The target is a phage tail protein from Pseudomonas.

Target sequence: MKYATFNPDGTLNSRLIEGVHTIPKNAVEVTEALWLRLVSEDDGIWTLANGIISKQPLPPTVPSAEVVERQRLMAYADLETGSDRYFSEAIRMQAMGESGWEAIREKAVIRFHEIQALYPWPEDAVRKQ

Starting minibinder sequence: SEAQRAYLAGLRDLRREGFLTPGLFRRILRDILEPGLLPDPAFVRSILRDVPEQYRVTARHVAENRDQVSPAVRALFR

Predicted starting complex, target first:
């Protein structure tokens, strides 16, 4: 006899075998075929709802704040598309008395904000989903 | 010099507005050395005073470019 238990929120807790594990009163008996799927399939979240065991899609992963910060810093520093190069070009032009530095700085500011939008903080990404 | 003052003012502005990343700061340090503006100790001390959070970036840049900086400047980064 094969069994499964579920947490109060309906998600899979334990997979059990009679004669090997202690079978709690709230355990749900499952077929051999379903038990093998519960053991082997990790591409979803197994849930019990309304007496039905089903596999739900994994929630989308969002990068941590530390990962987002690293992604942003790498994007800012990109030699061809980053904002850092435009900011440094503008400050050098201004320091050397070259005209046109204001336009380059504005390009840098626009690109800086584009990068922030490409790599949102995890709390903001979760809200949008 | 006038150029040095302009760079310090620009660094303060970028820092105040939140644009001064470590990568940007390193690029600016490279530009300061490249145009033959050999950093004297007073100019480097002003950078460290105005942008203290970038101390390690400045130290690394000086170490990587030791032939272009004076012993007095290198001594600031023990």
């Amino acid at each position: 006899m094969k069994y499964a238990t579920f947490n109060p929120d309906g998600t899979l807790n334990s997979r059990l075998i009679e004669g090997v594990h202690t079978i709690p009163k709230n355990a749900v008996e499952v077929t051999e075929a379903l038990w093998l799927r519960l053991v082997s399939e990790d591409d979803g979240i197994w849930t019990l709802a309304n007496g039905i065991i089903s596999k739900q899609p994994l929630p989308p992963t969002v990068p941590s704040a530390e990962v987002v910060e690293r992604q942003r810093l790498m994007a800012y520093a990109d030699l061809e598309t980053g904002s850092d190069r435009y900011f440094s070009e503008a400050i050098r032009m201004q320091a050397m008395g070259e005209s046109g530095w204001e336009a380059i700085r504005e390009k840098a500011v626009i690109r800086f904000h584009e990068i922030q939008a490409l790599y949102p903080w995890p709390e903001d990404a979760v809200r949008k989903q | 010099s006038e150029a040095q003052r302009a760079y310090l003012a620009g660094l303060r502005d970028l820092r105040r507005e939140g644009f001064l990343t470590p990568g940007l700061f390193r690029r600016i340090l490279r530009d300061i050395l490249e145009p033959g503006l050999l950093p004297d100790p007073a100019f480097v001390r002003s950078i460290l005073r105005d942008v203290p959070e970038q101390y390690r970036v400045t130290a690394r840049h000086v170490a990587e470019n030791r032939d272009q900086v004076s012993p007095a400047v290198r001594a600031l980064f023990r």

Every structure and binding outcome described here is computed rather than measured.

For the binder mutant G10L/R27Q, the interface is predicted to bind about as well as that of the starting design, which remains the running best. In helix 1, L10 reaches target I91, Q94 and A95, where glycine only grazes I91. In helix 2, Q27 rests against target S88 but lacks arginine's hydrogen bond to it and its packing with D84 and R85. Gains and losses may cancel.

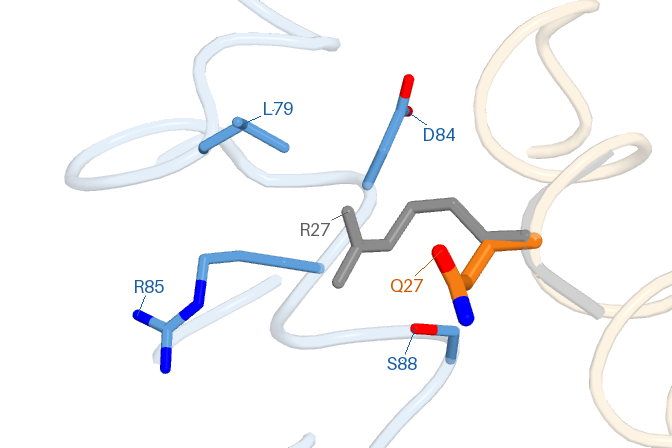
R27Q beside target D84, R85 and S88, with the old side chain gray, the new one orange and target residues blue. Throughout, dashed lines are the polar contacts of just the one model drawn; the text goes by what most predictions agree on, which may be fewer bonds.

The T21I/L24R mutant's affinity is estimated to be far lower than that of the running best. The binder's loop residue T21 normally contacts target L73 and Y76 and hydrogen-bonds to D84, while L24, in helix 2, lies against target D84, F87 and S88. The mutant cannot be placed reliably. Removing threonine's hydroxyl or bringing a charge against the aromatic ring could each be responsible.

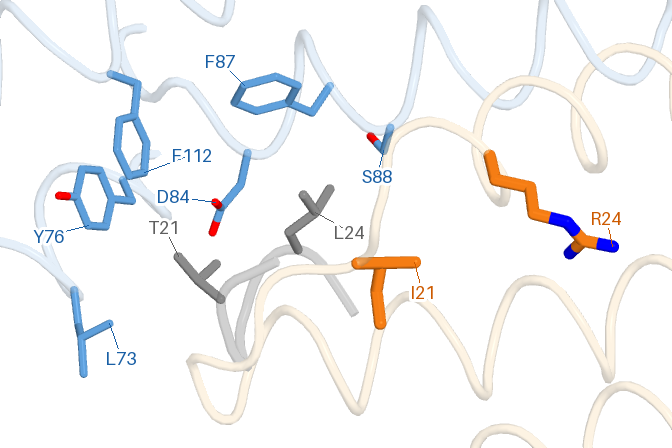
T21I and L24R overlaid on the earlier pose, with target L73, Y76, D84 and F87.

With G18L/L24R, predicted binding deteriorates sharply. The loop glycine only brushes target F112, but leucine may restrict a backbone conformation that glycine allows. Arginine again replaces the leucine that meets target F87. No dependable pose emerges, and although the recurrence makes L24R suspect, it is not tested alone.

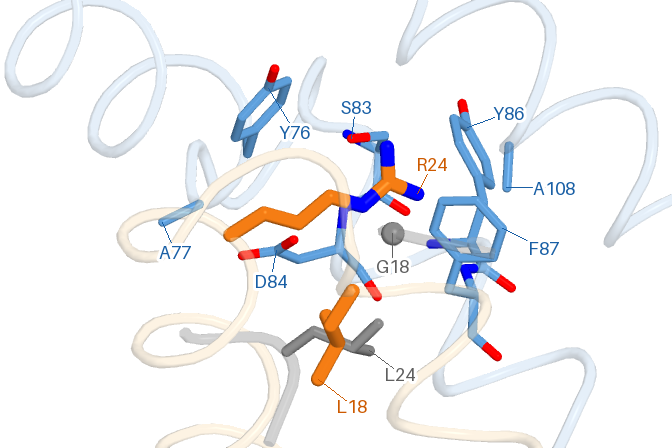
G18L and L24R superimposed on the earlier pose, near target Y76, D84 and F87.

For F19I/I28W, the modelled interface binds far worse than the running best. The binder's loop residue F19 ordinarily sits against a hydrophobic patch of target F87, V109 and F112, and I28, in helix 2, meets target S88 and I91. The new contacts are uncertain, but isoleucine may underfill the patch, and tryptophan may crowd the target helix.

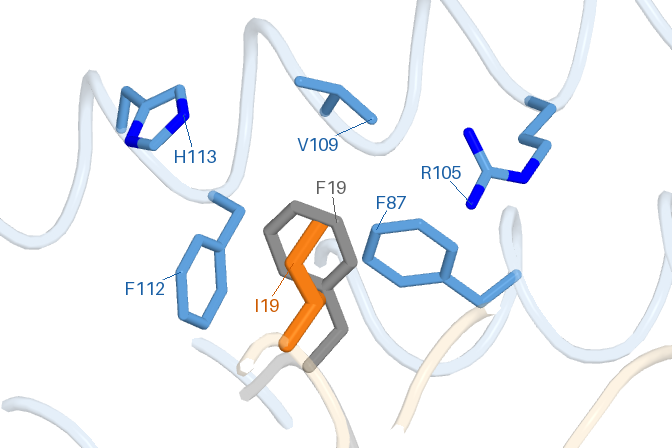
F19I among target F87, V109, F112 and H113.

The affinity of Y7V/G23A is estimated to be close to that of the running best, and neither change is kept. In helix 1, valine retains tyrosine's contact with target I91 but not with R92 or A95. In helix 2, A23 skims target A77 as well as D84, while binder L24 loses its backbone hydrogen bond to D84. The aromatic ring at position 7 appears dispensable, at least in this pairing.

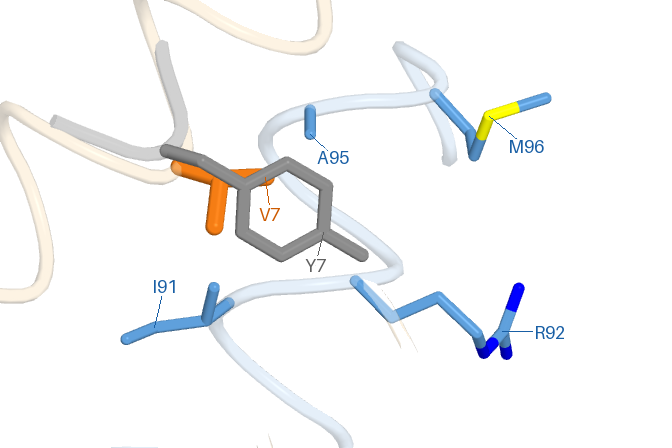
Y7V facing target I91, R92, A95 and M96.

With Y7E/L24T, computed binding falls steeply. Binder E7 keeps target I91 and R92 but loses A95. Binder T24 hydrogen-bonds to target D84 but gives up leucine's packing with F87 and S88. The pose shifts, separating binder F19 from target V109 and breaking the salt bridge from binder E17 to target R105. A polar contact at position 24 seems a poor substitute for hydrophobic coverage, though Y7E may contribute.

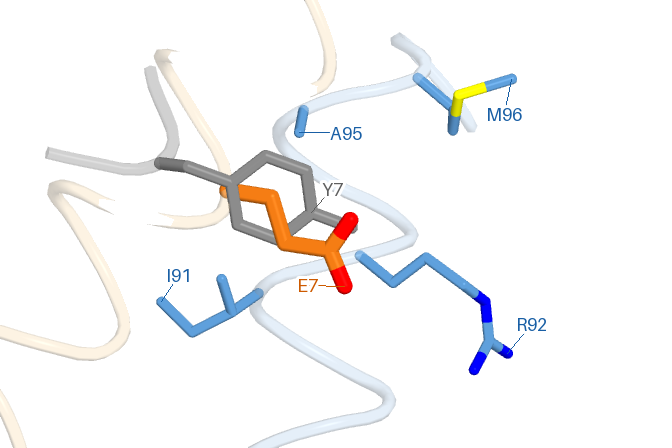
Y7E alongside target I91, R92, A95 and M96.

For R27Q/D31S, the interface is predicted to bind better, and this mutant becomes the running best. Both changes lie in helix 2. Q27 still lies against target D84 and S88, without arginine's R85 contact or S88 hydrogen bond. D31 lightly touches target S88 and R92, whereas serine makes no lasting contact. The contacts do not explain the gain, and neither change can be credited alone.

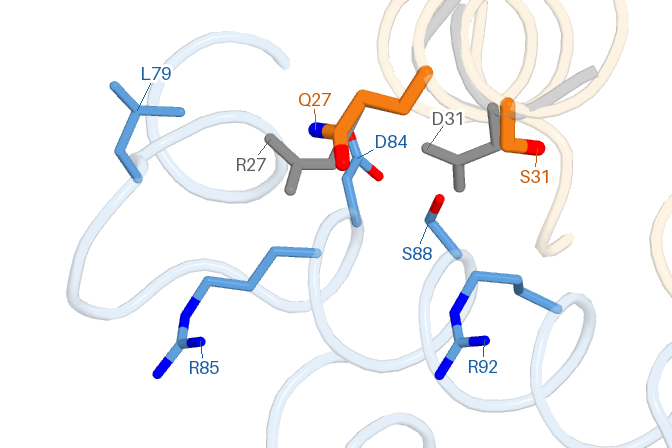
R27Q and D31S with target D84, R85, S88 and R92.

The Q4E/G10L mutant's affinity is estimated to be far below that of the new running best. Position 4, in helix 1, has no persistent target contact as either residue. L10 adds packing with target I91 and Q94, while binder T21 loses target L73. These modest differences leave the size of the drop unexplained.

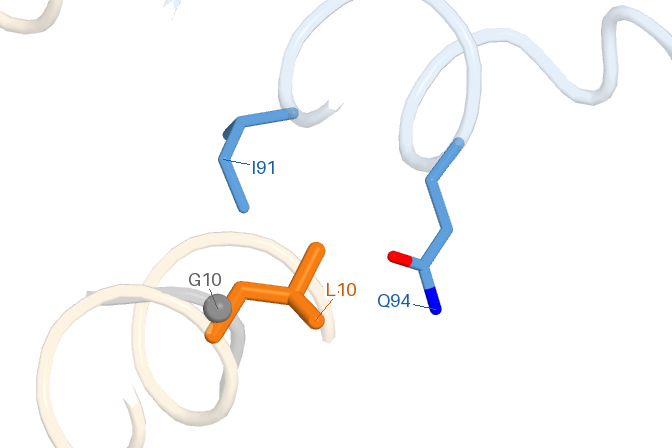
G10L next to target I91 and Q94.

With G10L/R56D, predicted binding deteriorates. Here L10 only grazes target I91 and Q94, and binder A6 loses target A95. Position 56, in helix 4, makes no stable contact before or after, so any effect of its charge reversal is presumably indirect.

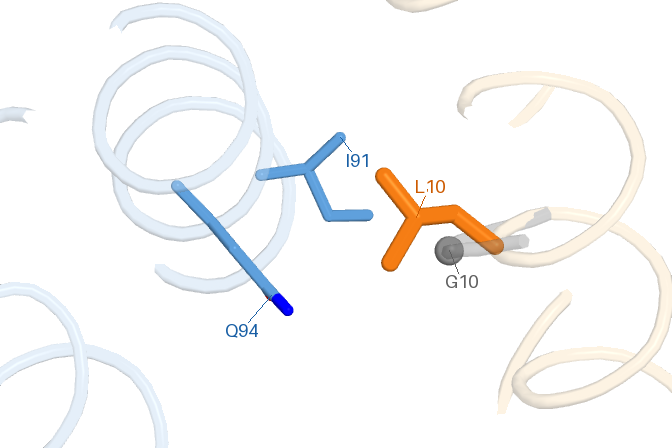
G10L opposite target I91 and Q94.

For F19K/G23E, the interface is expected to bind much worse. Lysine puts a charge where phenylalanine covers target F87, V109 and F112, and glutamate replaces a glycine close to the acidic target D84. The cost of burying a charge and repulsion between carboxylates are both plausible causes, but there is no trustworthy pose to check them against.

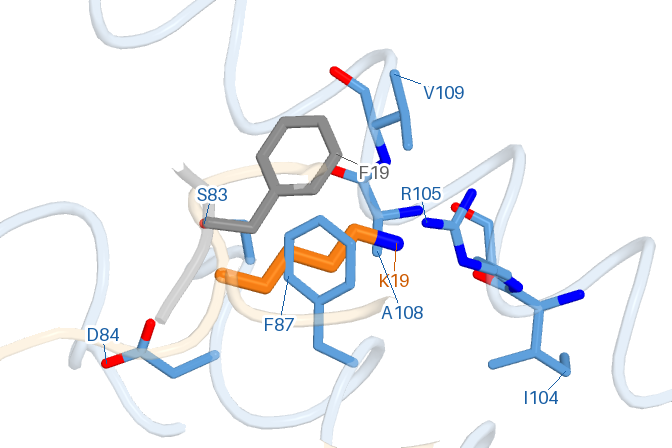
F19K laid onto the earlier pose, near target F87, R105 and V109.

The estimated affinity of E17D/L24P is far lower than that of the running best. E17, in helix 1, already lacks a steady target contact at this stage, whereas binder L24 provides both packing and a backbone hydrogen bond to target D84. Proline has no amide hydrogen and can distort helices, making it the likelier cause, although the mutant's placement is unresolved.

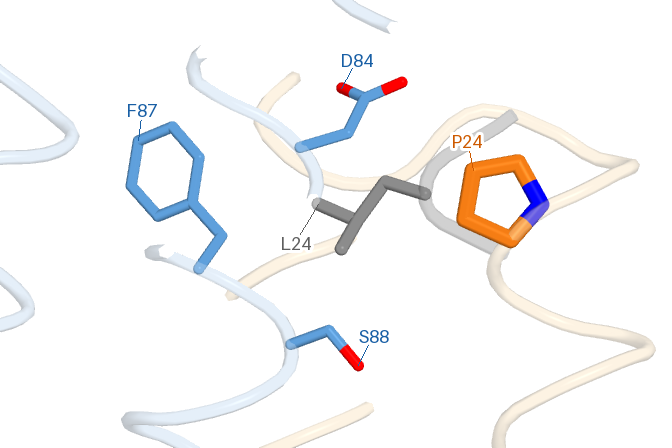
L24P overlaid on the earlier pose, with target D84, F87 and S88.

With G10W/L11V, modelled binding weakens. Tryptophan spreads from helix 1 across target A90, I91, Q94, W101 and R105, hydrogen-bonding to Q94. Valine, however, loses leucine's faint contact with target I91, and binder A6 and T21 lose target A95 and L73, respectively. The bulky ring may disturb the binder's seating, or the beta-branched valine may suit the helix less well.

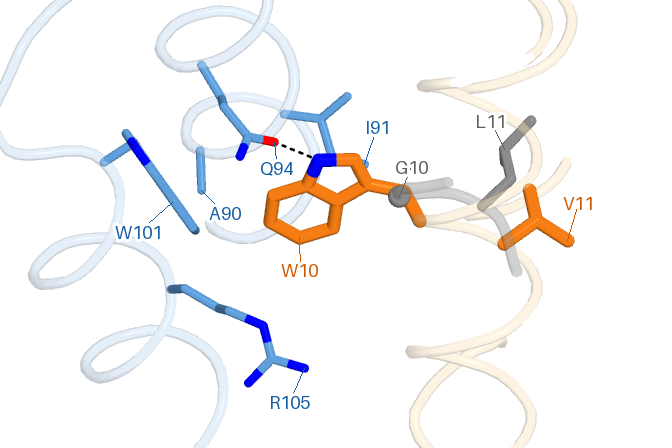
G10W and L11V with target A90, I91, Q94, W101 and R105.

For G18V/F19W, the computed interface binds far worse. The loop loses both its flexible glycine near target F112 and the phenylalanine that meets target F87, V109 and F112, and no reliable arrangement results. Tryptophan preserves aromatic character, so its extra size or valine's constraint on the backbone may be the difficulty.

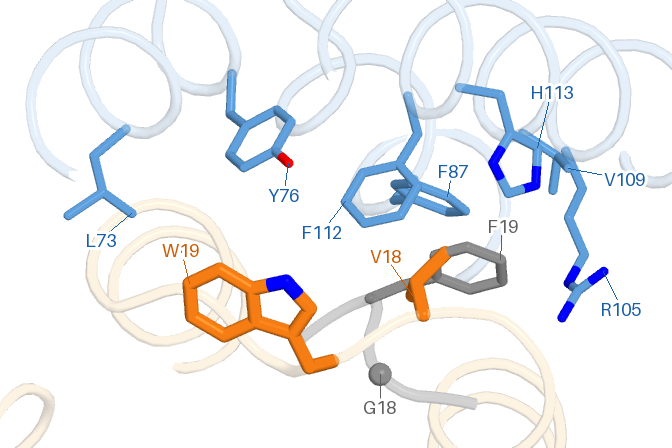
G18V and F19W near target Y76, F87, V109 and F112.

The L11R/F19W mutant's affinity is estimated to be much lower than that of the running best. Arginine replaces a helix 1 leucine at the edge of target I91, and tryptophan again replaces the loop phenylalanine. The new contacts cannot be assigned. A second large loss, now with G18 intact, suggests that the hydrophobic patch selects for shape, though L11R could also be harmful.

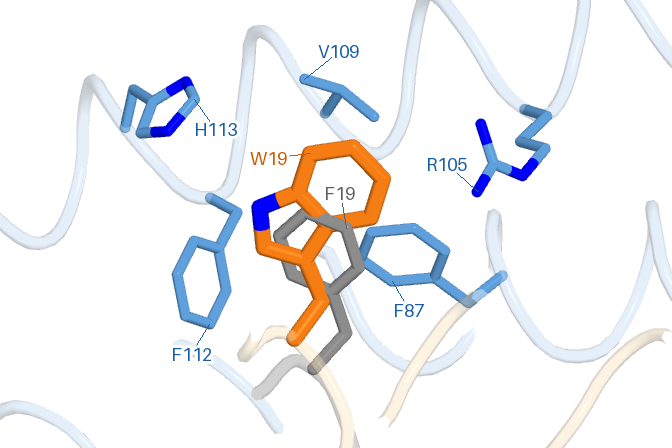
F19W among target F87, V109, F112 and H113.

With L24D/Q27E, predicted binding drops severely. Both original helix 2 residues lie against target D84 and S88, and the leucine also covers F87. The mutant has no well-defined pose. Two carboxylates would probably repel target D84, and aspartate offers little hydrophobic surface to the neighbouring ring.

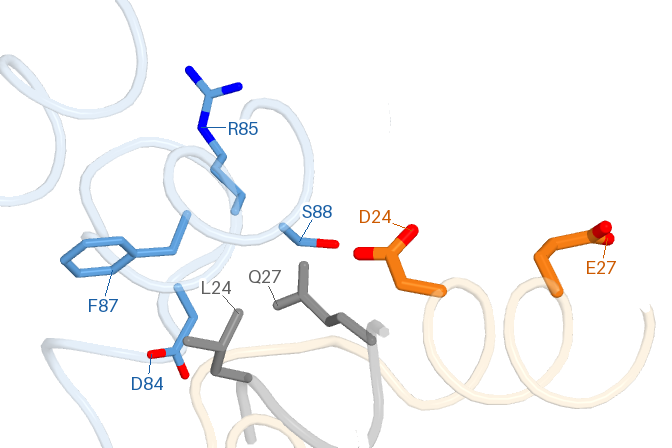
L24D and Q27E superimposed on the earlier pose, with target D84, R85, F87 and S88.

For A3P/P35H, the interface is predicted to bind better, and both changes join the running best. In helix 1, P3 brushes target M96 in addition to the A95 that alanine grazes. In helix 2, H35 settles against target R92 and M96, where proline has no consistent contact. This extension of the interface plausibly explains the gain, although A3P may share in it.

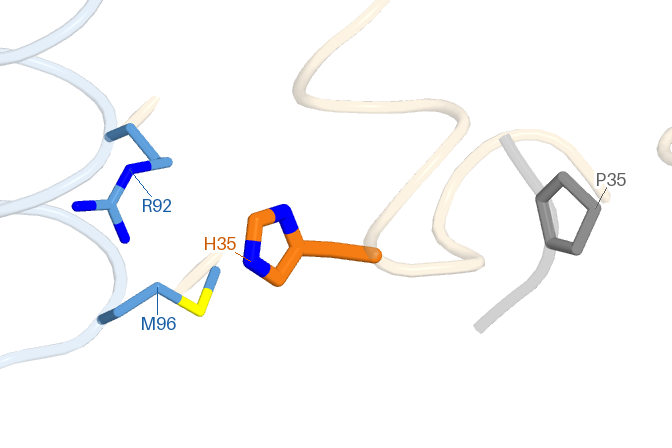
P35H beside target R92 and M96, with the old binder laid onto the new pose.

The affinity of G10L/L11I is estimated to be lower than that of this running best. L10 again reaches target I91, Q94 and A95, but I11 lacks leucine's slight contact with I91. Binder Y7 also loses target R92, and binder I28 loses target I91. Added bulk on helix 1 may come at the expense of existing packing.

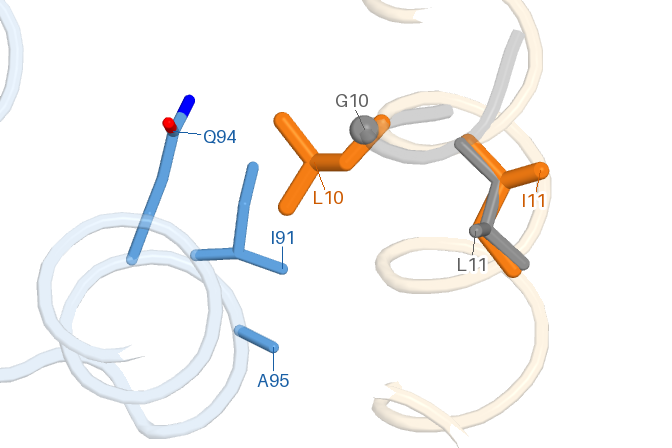
G10L and L11I with target I91, Q94 and A95.

The best design overall carries A3P, R27Q, D31S and P35H. It is predicted to bind far better than the starting design, and its interface is modelled with confidence.

Final sequence: SEPQRAYLAGLRDLRREGFLTPGLFRQILRSILEHGLLPDPAFVRSILRDVPEQYRVTARHVAENRDQVSPAVRALFR

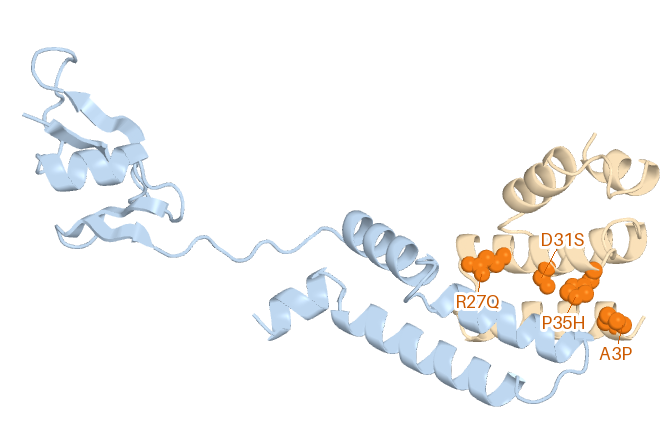
The whole final complex, with the target pale blue, the binder pale orange and side chains that differ from the start as orange spheres.

The predictions favor a binder that covers the target's hydrophobic surface around F87 while satisfying the nearby D84. Binder position 19 suits phenylalanine, which meets target F87, V109, F112 and H113. Position 24 suits leucine, which lies against target D84, F87 and S88 and bonds to D84 through its backbone. Position 21 suits threonine, which combines a hydrogen bond to target D84 with packing against L73 and Y76. Every mutant altering one of these positions fares far worse in prediction, although changes always come in pairs.

Around this center, binder A6, Y7, L14 and I28 supply largely nonpolar contacts along the target helix from F87 to A95, with valine apparently tolerated at position 7. The predictions also favor neutral, polar Q27 together with S31, and P3 together with an H35 that reaches target R92 and M96. They disfavor charge or altered size at binder position 19, charged or polar residues or proline at 24, and acidic side chains facing target D84. Glycine remains the safer choice at binder positions 10 and 18: no mutant that enlarges either improves predicted binding, even when the residue at 10 touches more of the target.